# Mutating a minibinder against a phosphotyrosine protein phosphatase

The target is the low molecular weight phosphotyrosine protein phosphatase of Mageeibacillus indolicus.

Target sequence: MKIIFVCTGNTCRSPMATALFRQAVNEAGRTDIEVSGAGLAAFEGQAAADAAIRIMREDYGLDLTDHRAKNLTVDMCSEADYIFTMTESQADALRRYLPIKVKAEITSLGKFCQGKDCDIADPYGGDDKVYRAVAGELKQLVTVALTKI

Starting minibinder sequence: QSILEKYEKKFAKLKKELVAVKKIGNKKERKELLKELYEKAIRLVFQVYSEARRAEDDDDGDEEVEELEELAEQLKEFLDYIEELLSQ

Predicted starting complex, target first:
Amino acid sequence: MKIIFVCTGNTCRSPMATALFRQAVNEAGRTDIEVSGAGLAAFEGQAAADAAIRIMREDYGLDLTDHRAKNLTVDMCSEADYIFTMTESQADALRRYLPIKVKAEITSLGKFCQGKDCDIADPYGGDDKVYRAVAGELKQLVTVALTKI
Amino acid sequence: QSILEKYEKKFAKLKKELVAVKKIGNKKERKELLKELYEKAIRLVFQVYSEARRAEDDDDGDEEVEELEELAEQLKEFLDYIEELLSQ
């Protein structure tokens, strides 16, 4: 089973979601789930935001220093079983512009977990308090997502 | 100068690439280059879409949003055309 977390730049929300979900998968003993992240409009090779690296290390013991941003590709989408976006508008864009051959369930993470639009705010330009809040929200949501797949 | 002009230039480049790719006689080579062009167009439409969403947050952004959304629709038509060529 292949899962992709998608945000705009692949430097803040999707790297944090990917790491948190992978931690939950490992803790649940699931060996059948592969997790990755990508951006809709990433600068390829860009590192994760400094605050994301710091918060993930401090609060979760997760190391993002080797993360390099990449764009979502058609091949990644074709292989995925789930594509979780950070906002519903991003999910709508994927549904509109991707080829119809995509087997994946495309949805925002908030809607998948809570049954209603619950967009995950972009922490870009924020301080550690903003990043910590977003990471906590992502932790809760990815934990719920794991129980539903 | 403007974000819209930047994306219009990128789209114009993709359209020129398509003209060149269609002239390639080797079918296998043409198909591979069409796939590469499709990937470039996908990234561009997501860039244009993302900028339109940013422009919606600006009080003065209504004209820019409309222009970016129109460009996204032109890119959708371009993507559909490449898909048709790939199916042949």

All structures and effects on binding described here are computed predictions, not laboratory measurements.

## 1. What happens when Arg43 becomes leucine?

In the starting design, Arg43 on the binder's second helix rests against the target's Asn71. Arg43Leu is predicted to bind far worse, and the variant cannot be placed on the target with any confidence. A long, charged side chain may suit this polar neighbor better than a shorter, greasy one, although that contact alone hardly explains so large a drop. The starting design remains the parent, the best design so far and the basis for the next mutation.

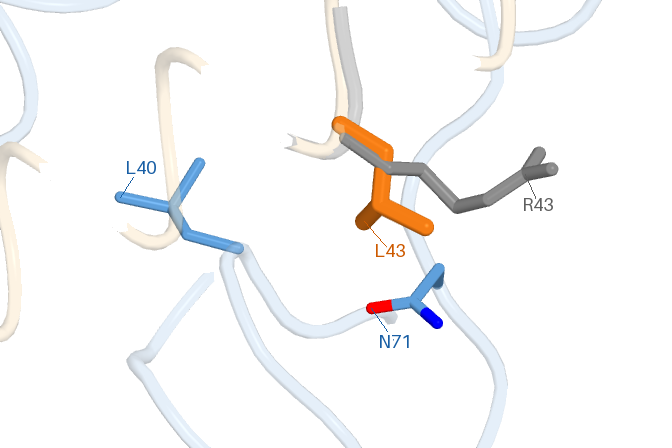
Arg43Leu laid onto the parent's pose, with the old side chain in gray, the new one in orange and the target's Leu40 and Asn71 in blue. Throughout, dashed lines are the polar contacts of just the one model drawn; the text counts only contacts that most of the models share.

## 2. How does isoleucine compare with valine at position 45?

Val45, also on the second helix, lies against the target's Tyr97. Val45Ile ranks about level with the parent and is not kept. Isoleucine touches the same ring, so its extra carbon seems to be tolerated without adding much. Elsewhere, the binder's Glu39 meets the target's Thr73, and its Arg43 reaches Leu40 and hydrogen bonds to the Leu72 backbone, with no evident benefit.

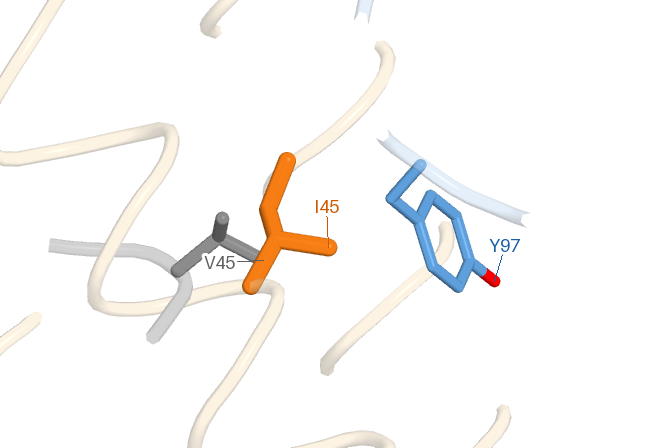
Val45Ile beside the target's Tyr97.

## 3. What does phenylalanine do in place of Ile42?

The binder's Ile42, on the same helix, only grazes the target's Val74 and Tyr97. Ile42Phe is predicted to bind better, and this variant becomes the parent. The new ring settles against the target's Thr73, Val74, Leu94 and Leu98, probably filling a largely hydrophobic hollow that isoleucine leaves open. The binder's Glu39, Ala72 and Lys76 also gain contacts, with Thr73, Tyr97 and Arg96 respectively.

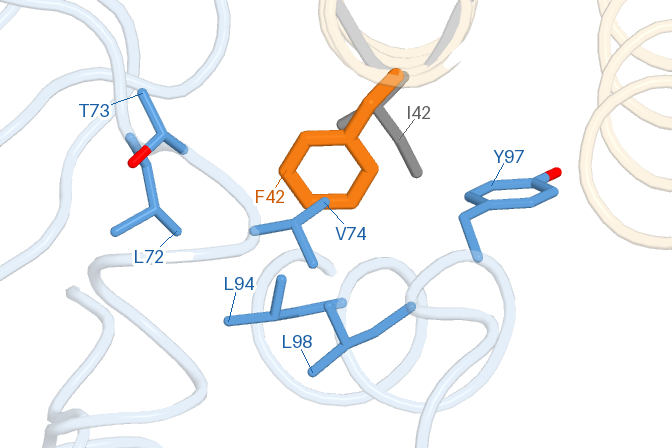
Ile42Phe among the target's Leu72, Thr73, Val74, Leu94, Tyr97 and Leu98.

## 4. And with valine at position 42?

Phe42Val puts a small, branched side chain where the ring meets the target's Thr73, Val74, Leu94 and Leu98. The mutation is expected to hurt badly, and no reliable arrangement of the complex emerges. Valine is still hydrophobic but is even smaller than the original isoleucine, so it probably cannot reach into the hollow. Phe42 stays.

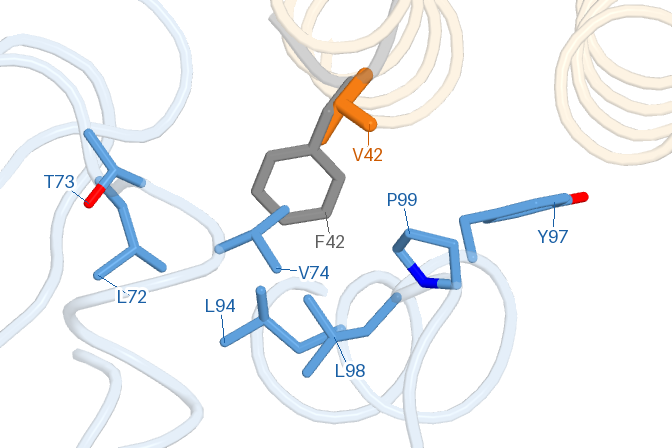
Phe42Val with the target's Leu72, Thr73, Val74, Leu94, Tyr97, Leu98 and Pro99.

## 5. How does tryptophan fare at position 46?

One helical turn along, the binder's Phe46 sits among the target's Leu40, Ala93, Leu94 and Tyr97. Phe46Trp ranks far worse than the parent and is dropped. Tryptophan keeps Leu40, Ala93 and Leu94 but loses Tyr97, while the binder's Phe42 comes away from Leu94. The larger ring system seems to fit poorly and to disturb its neighbor's packing too.

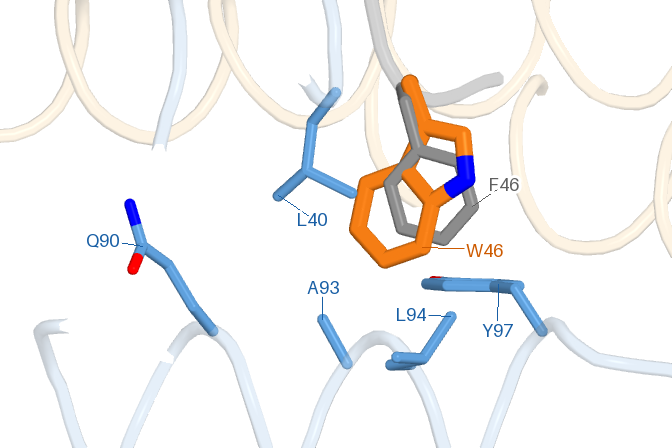
Phe46Trp among the target's Leu40, Gln90, Ala93, Leu94 and Tyr97.

## 6. What does a hydroxyl on the ring at position 42 do?

Phe42Tyr adds an oxygen to the tip of the binder ring that contacts the target's Thr73, Val74, Leu94 and Leu98. This variant is predicted to bind much more weakly, with no trustworthy docked structure, and Phe42 is retained. The hollow may lack room for the hydroxyl, or may strip it of water without offering a hydrogen bond partner.

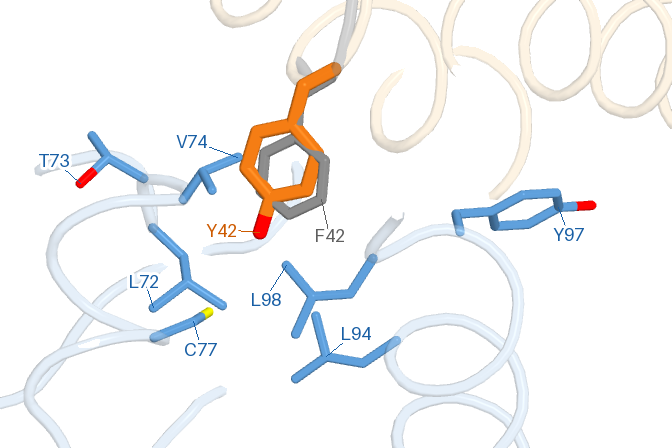
Phe42Tyr laid onto the parent's pose, with the target's Leu72, Thr73, Val74, Cys77, Leu94, Tyr97 and Leu98.

## 7. What follows from exchanging Tyr38 for arginine?

Tyr38, earlier in the binder's second helix, leans on the target's Val74, Pro99 and Ile100. Tyr38Arg is predicted to bind far better and joins Phe42 in the new parent. Arginine keeps Val74 and Pro99 but gives up Ile100, and the binder's Glu83 now touches Pro99. These contacts do not account for the size of the gain. The positive charge might suit the target's nearby Asp75, but no salt bridge is seen.

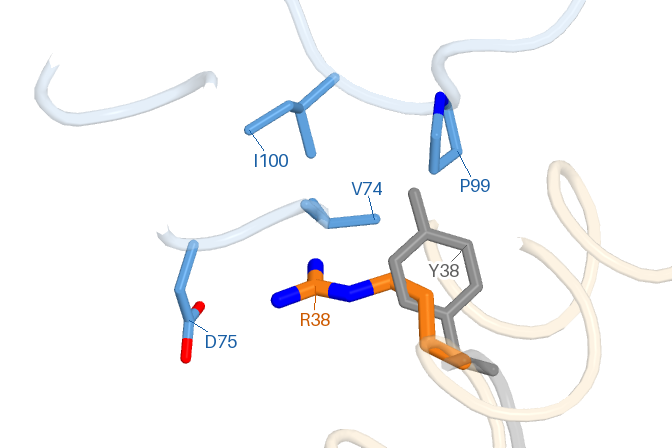
Tyr38Arg near the target's Val74, Asp75, Pro99 and Ile100.

## 8. What if Tyr49 is trimmed to alanine?

Tyr49, farther along the second helix, hydrogen bonds to both the backbone and side chain of the target's Ser89 and lies against Ala93 and Tyr97. Tyr49Ala ranks worse, so the parent stands. Alanine holds on to Tyr97 alone, and the binder's Glu39 loses a hydrogen bond to the target's Asp75 backbone. A methyl group is probably too short to cover the target helix around Ser89 and Ala93.

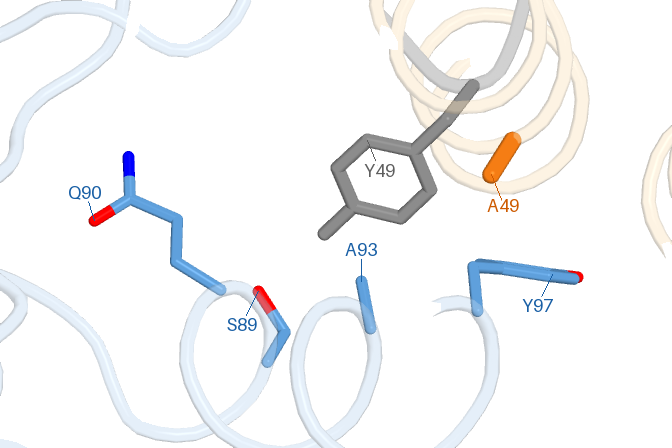
Tyr49Ala facing the target's Ser89, Gln90, Ala93 and Tyr97.

## 9. How much does the hydroxyl of Ser50 matter?

Next door, the binder's Ser50 just brushes the target's Thr8 and Ala41, both in loops. Ser50Ala leaves predicted binding essentially unchanged and is not adopted. Alanine makes the same faint contacts, which suggests that the hydroxyl contributes little at this fringe of the interface.

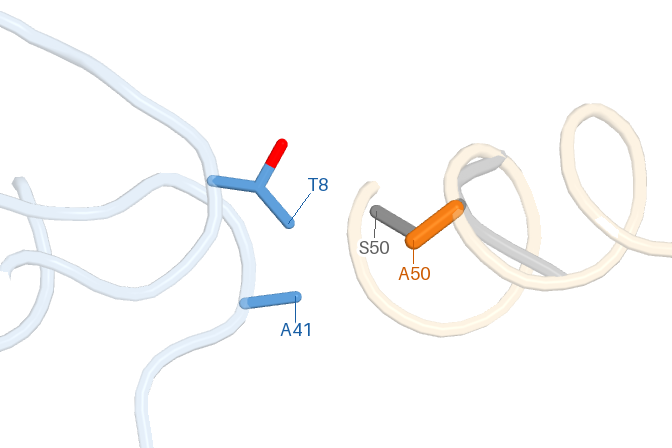
Ser50Ala near the target's Thr8 and Ala41.

## 10. What does tyrosine do at position 46?

Phe46Tyr adds a hydroxyl to the binder ring lodged among the target's Leu40, Ala93, Leu94 and Tyr97. The variant is predicted to bind worse and is set aside. Tyrosine hydrogen bonds to the target's Thr8, keeps Leu40 and Ala93, and picks up Ala41 and Gln90, but leaves Leu94 and Tyr97. The binder's Phe42 also loses Thr73, and its Glu39 parts from Asp75. The new hydrogen bond apparently cannot repay the lost packing, and, as with tryptophan, a bigger side chain here gives up Tyr97.

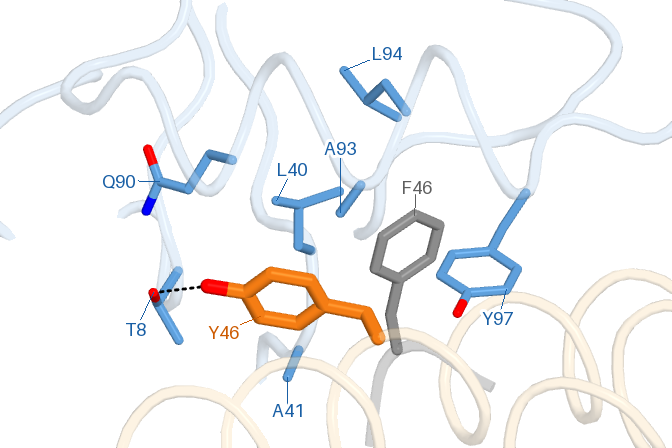
Phe46Tyr with the target's Thr8, Leu40, Ala41, Gln90, Ala93, Leu94 and Tyr97.

## 11. How do lysine and arginine compare at position 76?

Lys76, on the binder's third helix, runs alongside the target's Arg96 and Tyr97. With Lys76Arg the ranking hardly moves, and lysine stays. Arginine keeps both contacts while bringing its positive charge close to that of Arg96. Either long side chain seems able to supply the packing, and any repulsion appears to cost little.

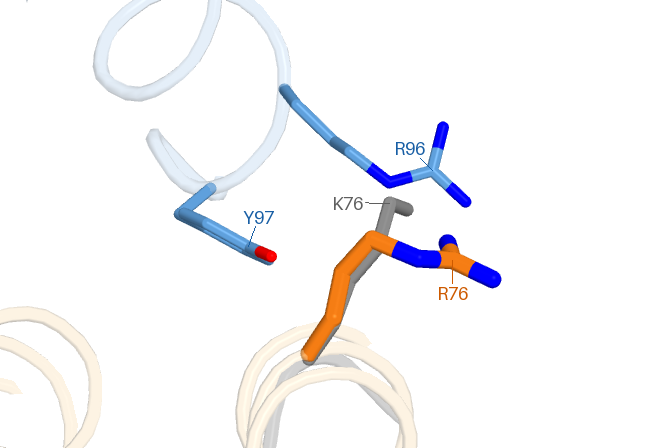
Lys76Arg beside the target's Arg96 and Tyr97.

## 12. What comes of reversing the charge at position 83?

Glu83, later in the third helix, touches the target's Pro99 and Ile100. Glu83Arg is expected neither to help nor to hurt, so the parent is unchanged. Arginine meets the same nonpolar residues, suggesting that the contact relies on the side chain's carbon stem, whichever charge sits at its end.

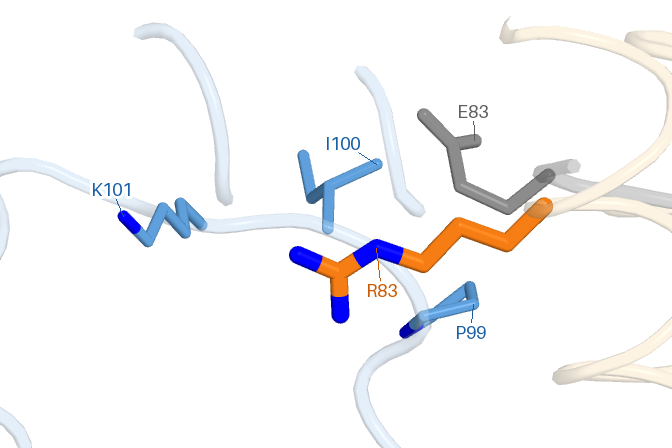
Glu83Arg near the target's Pro99, Ile100 and Lys101.

## 13. What happens when Leu79 becomes phenylalanine?

The binder's Leu79, also on the third helix, rests on the target's Pro99. Leu79Phe is predicted to bind more weakly and is not carried forward. The ring keeps Pro99 and adds Tyr97, but the binder's Arg38 loses Val74 and its Glu83 loses Pro99. The added bulk probably nudges these neighbors off the target, costing more than the new contact returns.

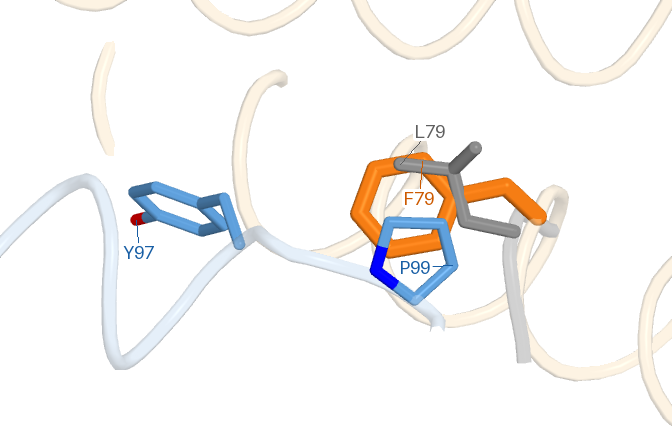
Leu79Phe beside the target's Tyr97 and Pro99.

## 14. What if position 73 has no side chain?

Glu73, on the binder's third helix, forms a salt bridge with the target's Arg96. Glu73Gly ranks much the same as the parent, which is retained. Glycine makes no consistent contact with the target, while the binder's Lys76 trades its packing on Arg96 for a hydrogen bond to the Leu98 backbone. The salt bridge may be worth little, as is common for charge pairs exposed to water, or the Lys76 shift may compensate.

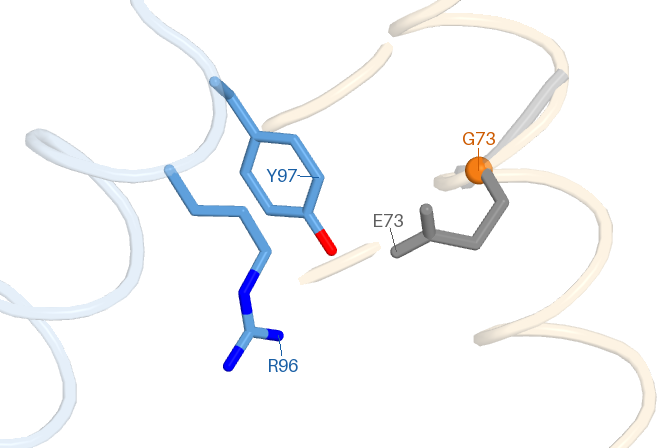
Glu73Gly near the target's Arg96 and Tyr97.

## 15. And with glutamine at position 73?

Glu73Gln preserves the length of the binder side chain paired with the target's Arg96 but removes its charge. Predicted binding stays about where it was, and the mutation is not kept. Glutamine hydrogen bonds to Arg96 in place of the salt bridge. Taken with the glycine variant, this suggests that the interface depends little on that charge pair.

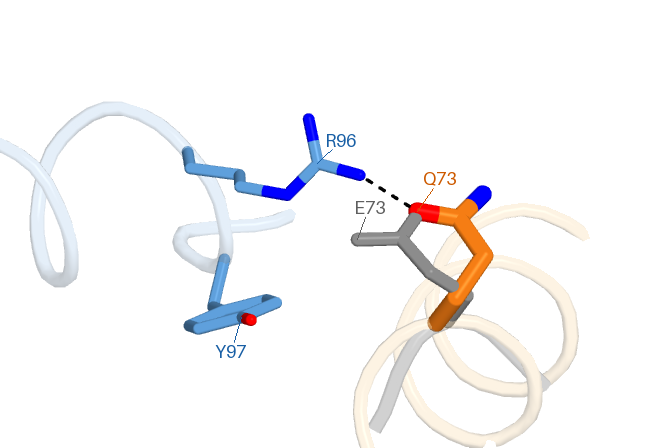
Glu73Gln with the target's Arg96 and Tyr97.

## 16. How does lysine behave at position 43?

In the current parent, the binder's Arg43 makes only glancing contact with the target's Asn71. Arg43Lys is predicted to bind about equally well, and arginine stays. Lysine settles against Asn71. Since leucine fared so poorly here, albeit in an earlier parent, length and positive or polar character may matter more than the exact end group.

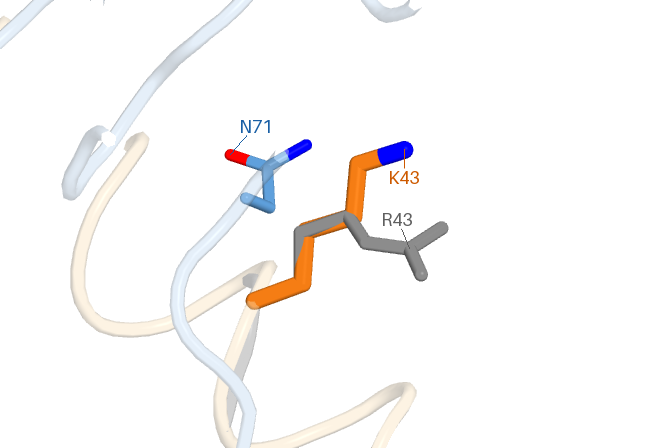
Arg43Lys next to the target's Asn71.

## 17. What does arginine do in place of Tyr49?

Tyr49Arg replaces the binder ring that hydrogen bonds to the target's Ser89 and covers Ala93 and Tyr97. The variant ranks on a par with the parent and is not adopted. Arginine keeps Ala93 and Tyr97 but lets go of Ser89, which gains a hydrogen bond from the binder's Arg53 instead. Unlike alanine, a long side chain appears to preserve enough packing, perhaps helped by that substitute bond.

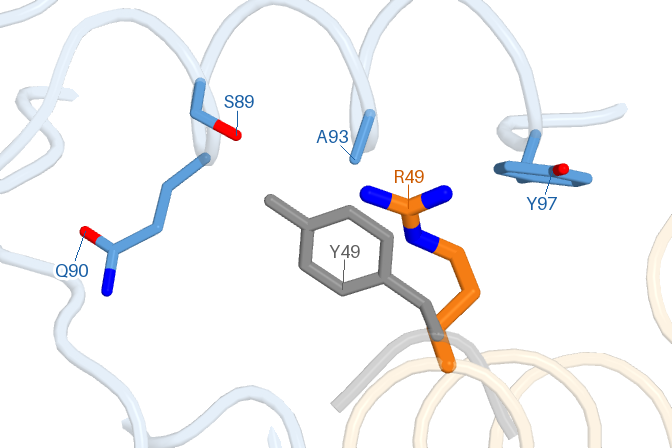
Tyr49Arg facing the target's Ser89, Gln90, Ala93 and Tyr97.

## What does this target want from a binder?

The best design overall carries Ile42Phe and Tyr38Arg. It is predicted to bind far better than the starting design, with a confidently modelled interface.

Final sequence: QSILEKYEKKFAKLKKELVAVKKIGNKKERKELLKELREKAFRLVFQVYSEARRAEDDDDGDEEVEELEELAEQLKEFLDYIEELLSQ

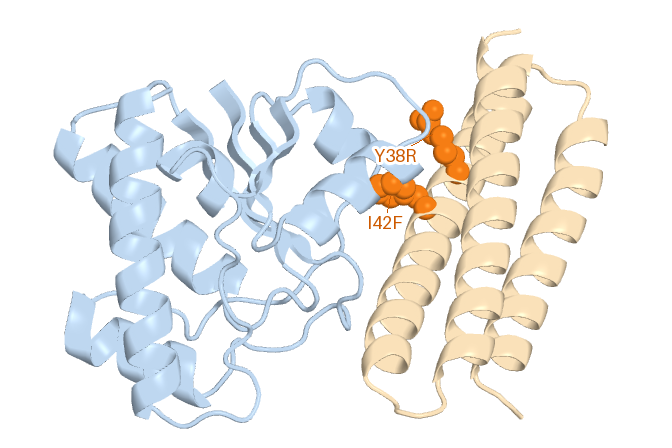
The final complex, with the target in pale blue, the binder in pale orange and the side chains that differ from the start as orange spheres.

The predictions favor a hydrophobic center built on two phenylalanines of the binder's second helix: Phe42 against the target's Thr73, Val74, Leu94, Leu98 and Pro99, and Phe46 against Leu40, Ala93, Leu94 and Tyr97. Around them, they favor arginine over tyrosine at binder position 38, a long, positive side chain at 43, a side chain at 49 that reaches the target's Ala93, and leucine over phenylalanine at 79. Binder positions 45, 50, 73, 76 and 83 tolerate the mutations tried, including loss of the salt bridge to the target's Arg96.

The predictions argue against smaller side chains at binder position 42, tyrosine at 42 or 46, tryptophan at 46, leucine at 43 and alanine at 49. They also caution against gaining a hydrogen bond or a ring contact at the expense of packing already in place.